Researcher: The surface our binder covers is a largely hydrophobic patch, mostly helices and loops, on a polyhydroxyalkanoic acid system protein from Planctomycetia. The binder is a 76-residue minibinder with two helices.

Target sequence, possibly a single domain: MPTLSFAVDHTLSQDEVISRLKNESDVLRGALDSHVQGVEEVWQDHELQFRFTAFGMAVKGELRVEPTEVRTTAVVPLAAMLFKGTIEEKVRSRLVELLKP

Starting binder: NESEEEEEIKEILKRAIEYIIFILLLKAIAILYTIQKRLQKAGFSEEEIMKILEKVKEELDKILNRVERALKKLIN

In silico complex, binder last:
């Protein structure tokens, strides 16, 4: 199963990053409600384990909040890898905006 | 205060456009996934499938880029 990976720098506390990520997750779940199913999110310390299904496509991954960066890895179908650059650009751009000081 | 309300509406619209673009990207990926599954069921080779998917992806990219540009003009 192919993997998407990227990281975004931040200058916040890890707790503040986690707080913002949890709030963003709540907003996204509301906005994407009818387009995703089976959403599971488990936080342990500074790591999020997530999974969901969108249009029959299973996605799972993890996000780790480090002292100066946020790292994300997701296992996705091969079809998604054809848009790898675009997915990474959109997700990274959103995270950069979300994590501004 | 009309100026503050205009900026607030603009920010809401900007976020809505970002969600729309993301949803359209997900749908484009789903189109590729569906085509892949159906070609596999029909017995196409992986090489044939990838050639088709790459061509479809190229056209979807053009559409996504045009739509994104058009939507972003609504907030300028």
């Amino acid at each position: 199963m192919p993997t998407l990976s990227f990281a975004v720098d931040h200058t916040l506390s890890q707790d503040e990053v986690i707080s913002r990520l949890k709030n963003e997750s709540d907003v996204l779940r509301g906005a994407l409600d009818s387009h995703v199913q089976g959403v599971e999110e488990v936080w342990q310390d500074h790591e999020l384990q997530f999974r969901f299904t969108a249009f029959g496509m299973a996605v799972k991954g993890e996000l780790r909040v480090e002292p100066t960066e946020v790292r994300t890895t997701a296992v996705v179908p091969l079809a998604a890898m054809l848009f790898k650059g675009t997915i990474e650009e959109k997700v990274r751009s959103r995270l950069v905006e979300l994590l501004k000081p | 205060n009309e100026s503050e309300e205009e900026e607030e509406i603009k920010e809401i619209l900007k976020r809505a456009i970002e969600y729309i673009i993301f949803i359209l990207l997900l749908k484009a990926i789903a189109i590729l996934y569906t085509i892949q599954k159906r070609l596999q069921k029909a017995g196409f080779s992986e090489e044939e499938i990838m050639k088709i998917l790459e061509k479809v992806k190229e056209e979807l990219d053009k559409i996504l880029n045009r739509v994104e540009r058009a939507l972003k003009k609504l907030i300028n």

Modeller: Every structure and binding verdict here comes from computation, not experiment. Each design is compared with the template, the best binder so far. Substitutions are always in the binder, and I'll identify target residues as such.

Researcher: The first design is Lys57Leu with Leu64Ile, in the second helix. Lys57 lies against target Leu82 and Phe83, and Leu64 against that same phenylalanine. How does it compare with the template?

Modeller: It is predicted to bind far more weakly. Leu57 keeps the lysine's partners, but Ile64 has no stable hold on the target. Branching near the backbone may shorten its reach, though either substitution could be responsible.

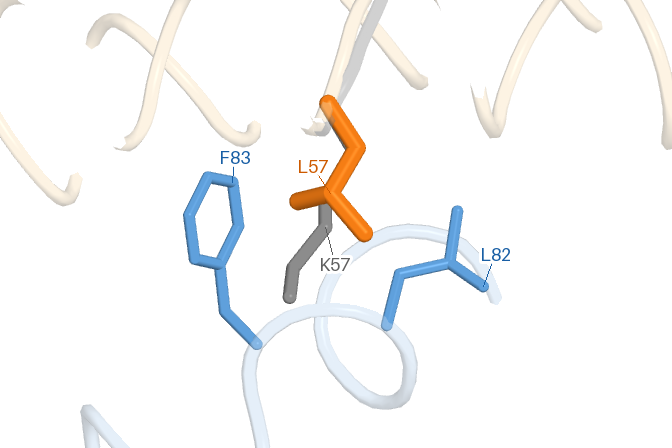
Lys57Leu beside target Leu82 and Phe83, with old side chains gray, new ones orange and target residues blue. Only one of the repeated predictions is pictured each time, with dashes for its possible hydrogen bonds; a bond that most other predictions lack is treated as absent in the text.

Researcher: Ile23Arg and Ala28Gly are in the first helix, where Ile23 contacts target Leu32 and His35, and Ala28 meets target Phe83. Do they tend to improve or spoil binding?

Modeller: They tend to spoil predicted binding. Arg23 stays on target Leu32 and hydrogen-bonds to target His35, but Gly28 only grazes the phenylalanine. Losing alanine's methyl group may cost both packing and helix stability.

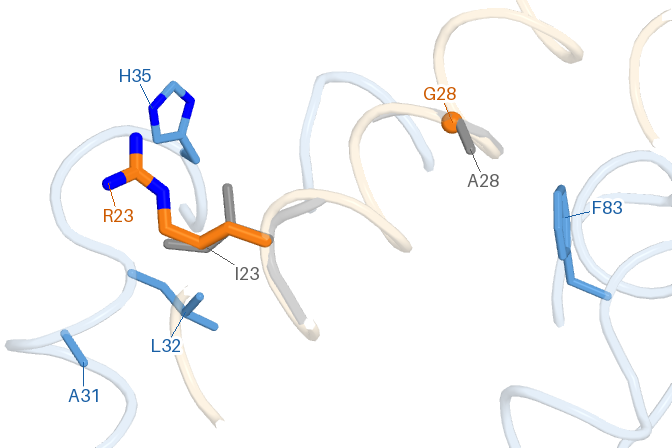
Ile23Arg and Ala28Gly with target Ala31, Leu32, His35 and Phe83.

Researcher: Take Ala28Met with Ile29Leu. Both original residues touch target Phe83, and Ile29 also reaches target Met57, Ala80 and Ile87. Is binding preserved?

Modeller: No, it's reduced in the prediction. Both replacements keep their partners, although Leu64 loses target Phe83. The contacts explain little; side-chain shape may matter here as well as hydrophobicity.

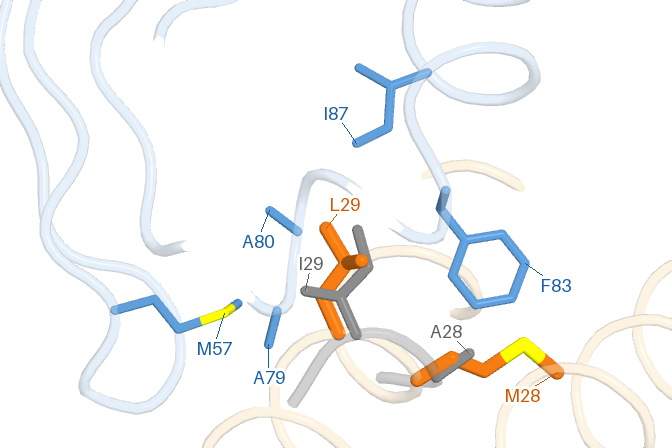
Ile29Leu and Ala28Met with target Met57, Ala79, Ala80, Phe83 and Ile87.

Researcher: What about Tyr19His with Gln36Trp? Tyr19 covers target Val27, Leu28 and Ala31, while Gln36 skims target Leu78 and Ala79. Should this bind worse?

Modeller: No, it is expected to bind about the same, so the template stays. His19 retains only target Ala31, and Trp36 hardly engages. Tyrosine's wider coverage seems dispensable, though a new salt bridge from Arg15 to target Glu24 may compensate.

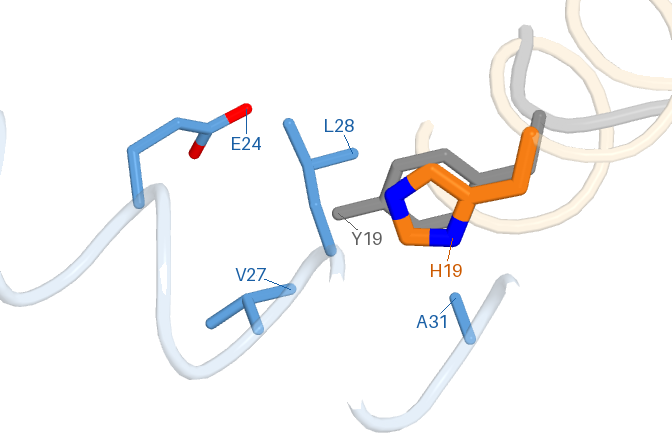
Tyr19His with target Glu24, Val27, Leu28 and Ala31.

Researcher: Tyr19Ile replaces that same tyrosine, alongside Asp61Leu in the second helix, where the aspartate only brushes target Phe83. Is this an improvement?

Modeller: Yes, a predicted improvement, and it becomes the template. Ile19 keeps just target Ala31, while Leu61 settles against target Phe83 and Leu64 loses that contact. A hydrocarbon plausibly suits the aromatic ring better than a carboxylate, but neither substitution appears alone, so they share the credit.

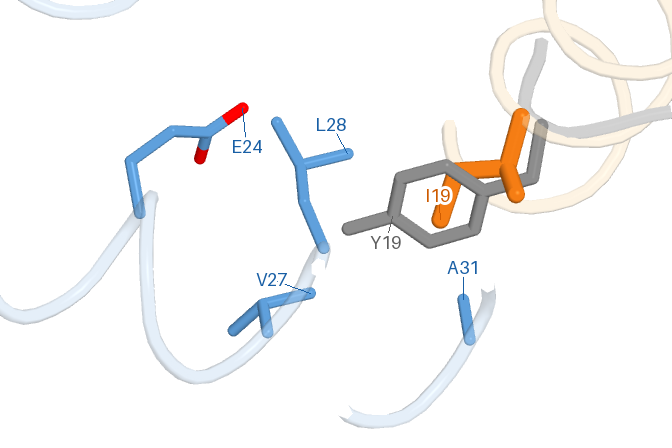
Tyr19Ile with target Glu24, Val27, Leu28 and Ala31.

Researcher: On that template, consider Ile29Leu with Leu53Lys. Ile29 now also touches target Ala79, and Leu53 rests on target Leu82. How does this design compare?

Modeller: Its predicted binding is much weaker. No reliable arrangement of the complex emerges, so there are no contacts to interpret. A charge beside target Leu82 could be unfavorable, as could reshaping position 29.

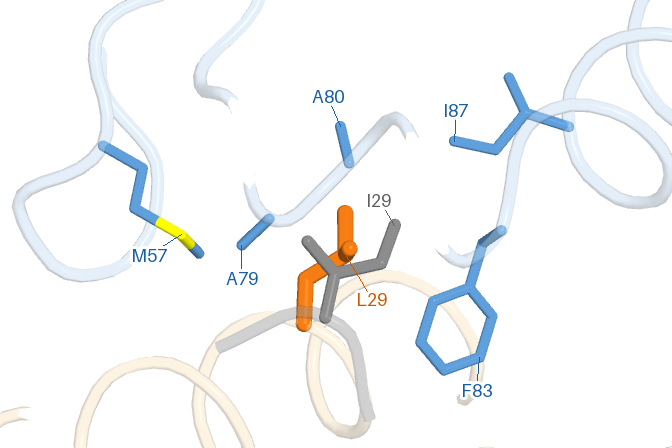
Ile29Leu with target Met57, Ala79, Ala80, Phe83 and Ile87.

Researcher: Ala28Pro with Glu68Met changes the alanine on target Phe83 and a glutamate that forms a salt bridge with target Lys90. Does that help or harm?

Modeller: It harms predicted binding severely. Pro28 scarcely meets the ring, and Met68 finds no lasting partner. Proline lacks the backbone hydrogen a helix needs and methionine cannot pair with a charge, so both probably contribute.

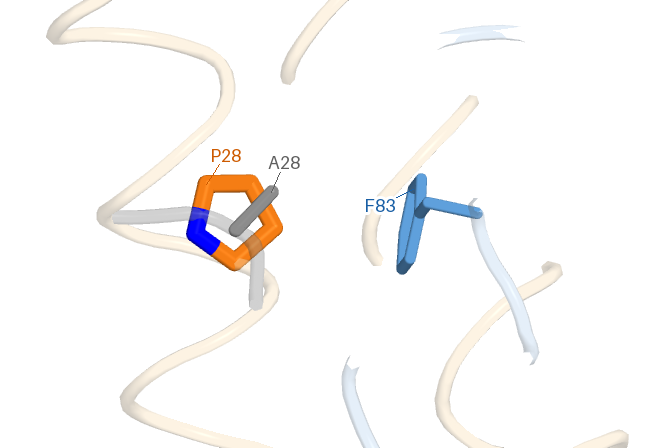
Ala28Pro beside target Phe83.

Researcher: With Ala28Val and Ala30Gln, the alanines facing target Phe83 and Phe55, respectively, both grow. Is binding preserved?

Modeller: No, the model has it greatly reduced. Both still meet their rings, but binder Leu32 and Met50 lose target Leu82. Extra bulk may prop the helix away from the surface.

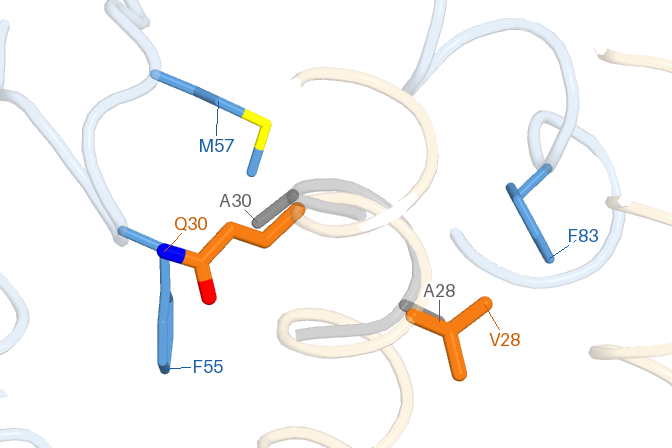
Ala30Gln and Ala28Val with target Phe55, Met57 and Phe83.

Researcher: Ala28Pro with Ala30Gly replaces those same ring-facing alanines. Should it bind worse than the template?

Modeller: Yes, far worse by prediction, and the binder has no dependable placement on the target. Proline could distort the helix and glycine loosen it, but this pair cannot separate their effects.

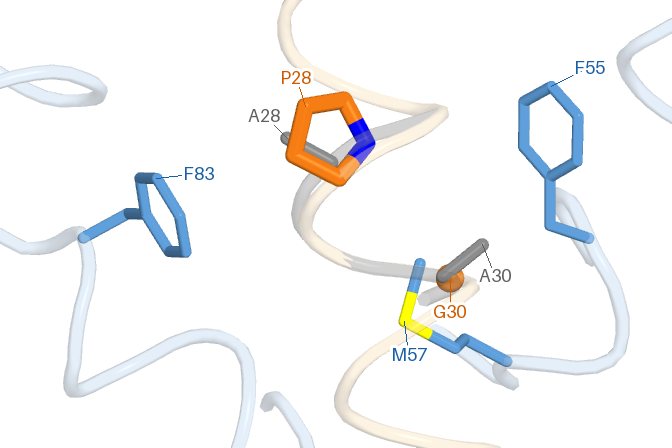
Ala30Gly and Ala28Pro with target Phe55, Met57 and Phe83.

Researcher: Next is Arg15Val with Leu60Trp. Arg15 forms a salt bridge with target Glu24 and lies against target Arg94 despite their like charges. Leu60 just grazes target Phe83. Is this an improvement?

Modeller: No, a large predicted regression. Val15 gives up the salt bridge and hardly reaches target Arg94, while Trp60 gains no real grip on the ring. The charge pair may be worth more than any repulsion relieved, or tryptophan may fit poorly.

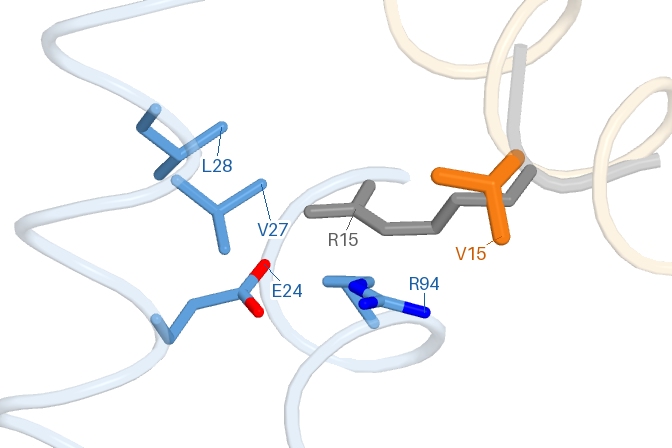
Arg15Val with target Glu24, Val27, Leu28 and Arg94.

Researcher: Gln36Gly and Glu68Leu alter the glutamine skimming target Leu78 and Ala79, and the glutamate paired with target Lys90. How does the design fare?

Modeller: It is modelled as binding much more weakly. Gly36 makes no consistent contact, and Leu68 only brushes the lysine. The missing salt bridge is a likely cause, though glycine may also weaken the helix.

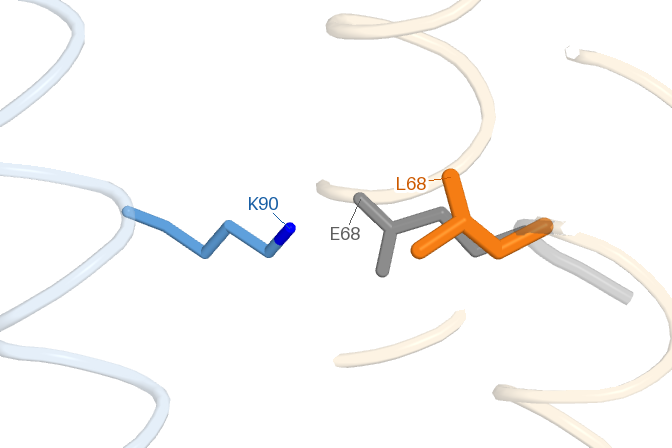
Glu68Leu beside target Lys90.

Researcher: Ala30Asp comes with Leu60Thr. Ala30 sits on target Phe55, and Leu60 is at the fringe of target Phe83. Do they improve or spoil binding?

Modeller: They spoil it badly in the prediction. Each new residue contacts its ring, but Leu25 loses target Thr86 and Ile87, and Ala28 loses target Phe83. A carboxylate against a hydrophobic surface may be displacing the first helix.

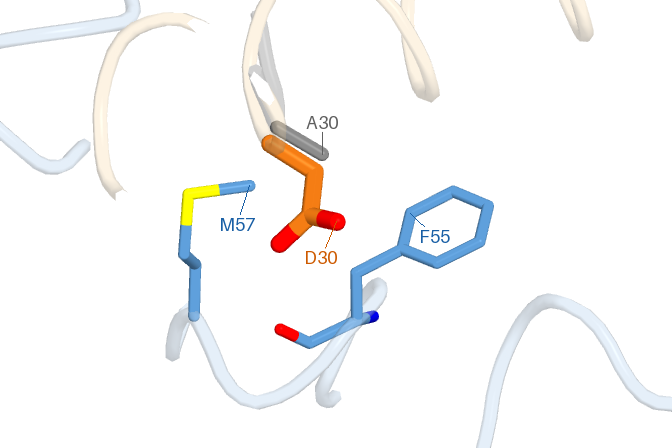
Ala30Asp with target Phe55 and Met57.

Researcher: Consider Leu32Gln with Leu53Val. Both binder leucines lean on target Leu82, and the first also on target Phe83. Does binding survive?

Modeller: The prediction has it sharply reduced. Both keep their partners and Gln32 adds target Ala79, though Met50 loses target Leu82. Contact alone is apparently insufficient: a polar amide may suit this oily patch poorly, and valine offers less surface at position 53.

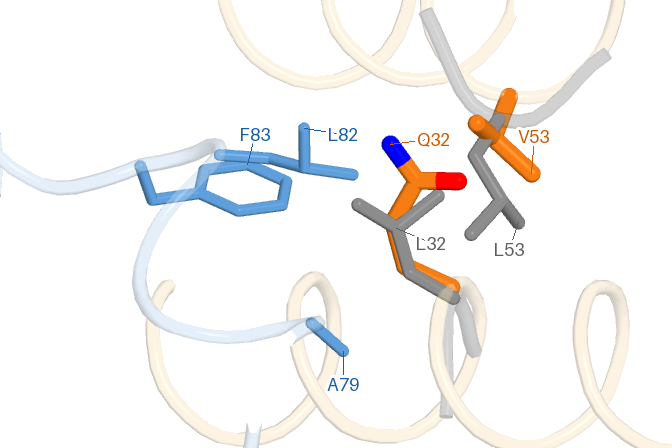
Leu32Gln and Leu53Val with target Ala79, Leu82 and Phe83.

Researcher: Glu18Trp and Glu68Trp replace a glutamate only loosely touching target Arg94 and the one bridging to target Lys90. Should this bind worse?

Modeller: Yes, it is expected to bind worse. Trp18 lies against target Arg94, and Trp68 against target Thr86 and Lys90. That added packing seems not to repay removing negative charges beside positive ones.

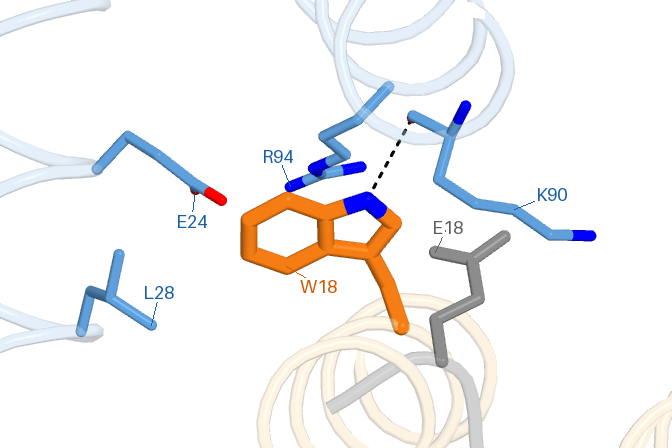
Glu18Trp with target Glu24, Leu28, Lys90 and Arg94.

Researcher: What of Phe22Ala with Leu26Ala? Phe22 has no persistent target contact in this template, while Leu26 touches target Leu32 and Phe55. Is it an improvement?

Modeller: No, predicted binding is neither better nor worse, and the template stays. Ala22 is likewise unengaged, Ala26 keeps target Phe55, and Ile23 picks up target His35. Bulk seems unnecessary at these positions.

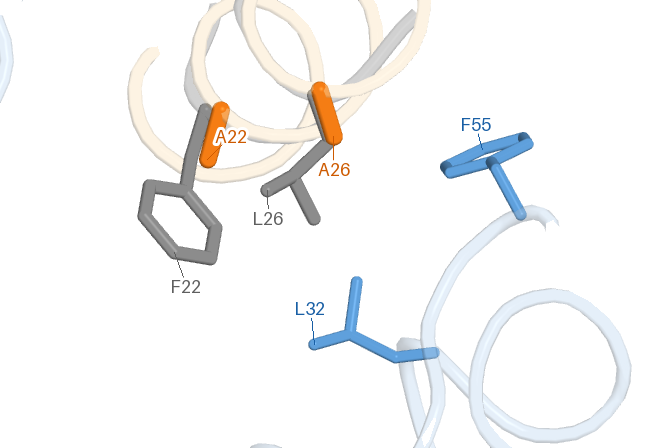
Leu26Ala and Phe22Ala with target Leu32 and Phe55.

Researcher: Now take Leu25Thr with Ile29Leu. Leu25 spans target Phe83, Thr86 and Ile87, while Ile29 sits among target Met57, Ala79, Ala80, Phe83 and Ile87. How does it compare?

Modeller: It is predicted to bind far less tightly. Thr25 keeps only target Phe83, and Leu29 loses both that ring and target Ile87. Together they appear to hollow out the hydrophobic center of the interface.

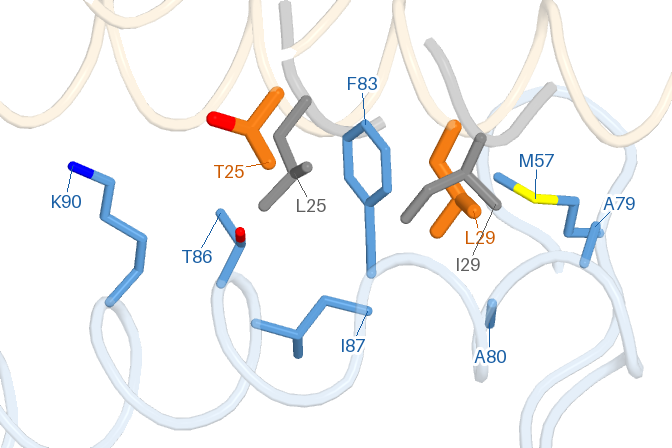
Ile29Leu and Leu25Thr with target Met57, Ala79, Ala80, Phe83, Thr86, Ile87 and Lys90.

Researcher: Ile23Met with Ala28Arg changes the residues on target Leu32 and Phe83, respectively. Does it help or harm?

Modeller: It does great harm to computed binding. Met23 keeps its partner, but Arg28 makes only glancing contact with the ring, and Ala30 loses target Phe55. A long, charged side chain probably fits badly where alanine sits.

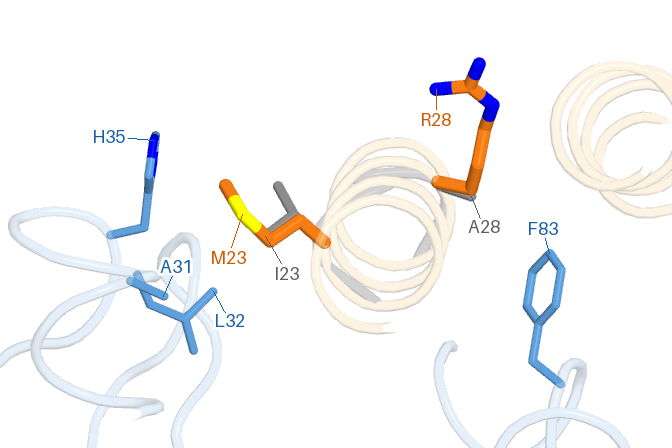
Ile23Met and Ala28Arg with target Ala31, Leu32, His35 and Phe83.

Researcher: Ala30Gly with Leu32Val trims the alanine on target Phe55 and the leucine on target Leu82 and Phe83. Is binding preserved?

Modeller: Preserved and improved, according to the prediction, so this becomes the template. Gly30 only skims target Phe55 and Met57, Val32 contacts target Ala79 and Phe83, and Tyr33 gains target Gly56 and Ala79. Smaller side chains may let the helix seat closer, though neither substitution is isolated. In hindsight, proline is the likelier culprit in the Ala28Pro and Ala30Gly design.

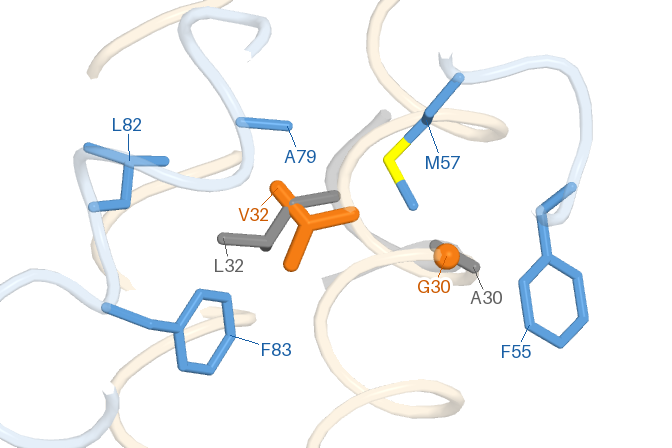
Leu32Val and Ala30Gly with target Phe55, Met57, Ala79, Leu82 and Phe83.

Researcher: Which design is best overall?

Modeller: That last one, carrying Tyr19Ile, Ala30Gly, Leu32Val and Asp61Leu. It is predicted to bind better than the starting binder, and its interface is modelled with confidence.

Final binder: NESEEEEEIKEILKRAIEIIIFILLLKAIGIVYTIQKRLQKAGFSEEEIMKILEKVKEELLKILNRVERALKKLIN

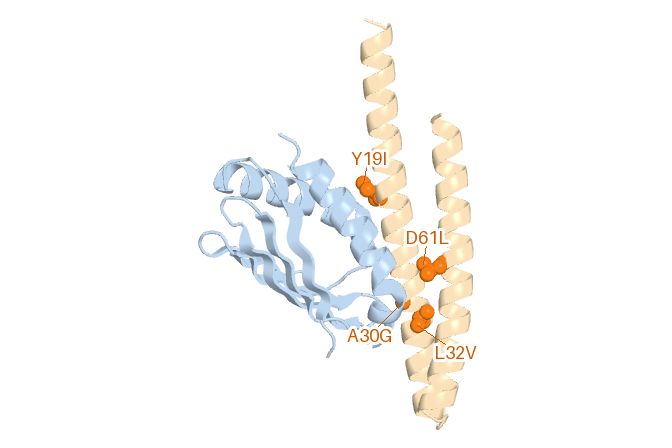
The final complex, with the target pale blue, the binder pale orange and side chains that differ from the start as orange spheres.

Researcher: What does this target want from a binder?

Modeller: The predictions favor a close hydrophobic fit around target Phe83, built from binder Leu25, Ala28, Ile29, Val32 and Leu61, with Leu53 and the stem of Lys57 covering target Leu82. Position 30 does best with a very small residue by target Phe55, while Tyr33 contacts target Met57 and Pro77 and hydrogen-bonds to the backbone of target Gly56. They also favor keeping the salt bridges from Glu68 to target Lys90 and from Arg15 to target Glu24. Large side chains look optional at binder positions 19, 22 and 26.

They disfavor every replacement tried for Ala28 or Glu68, leucine at position 29, proline within the first helix, and polar or charged replacements at positions 25, 30, 32 and 53. Since the substitutions all come in pairs, each preference for a single position remains an inference.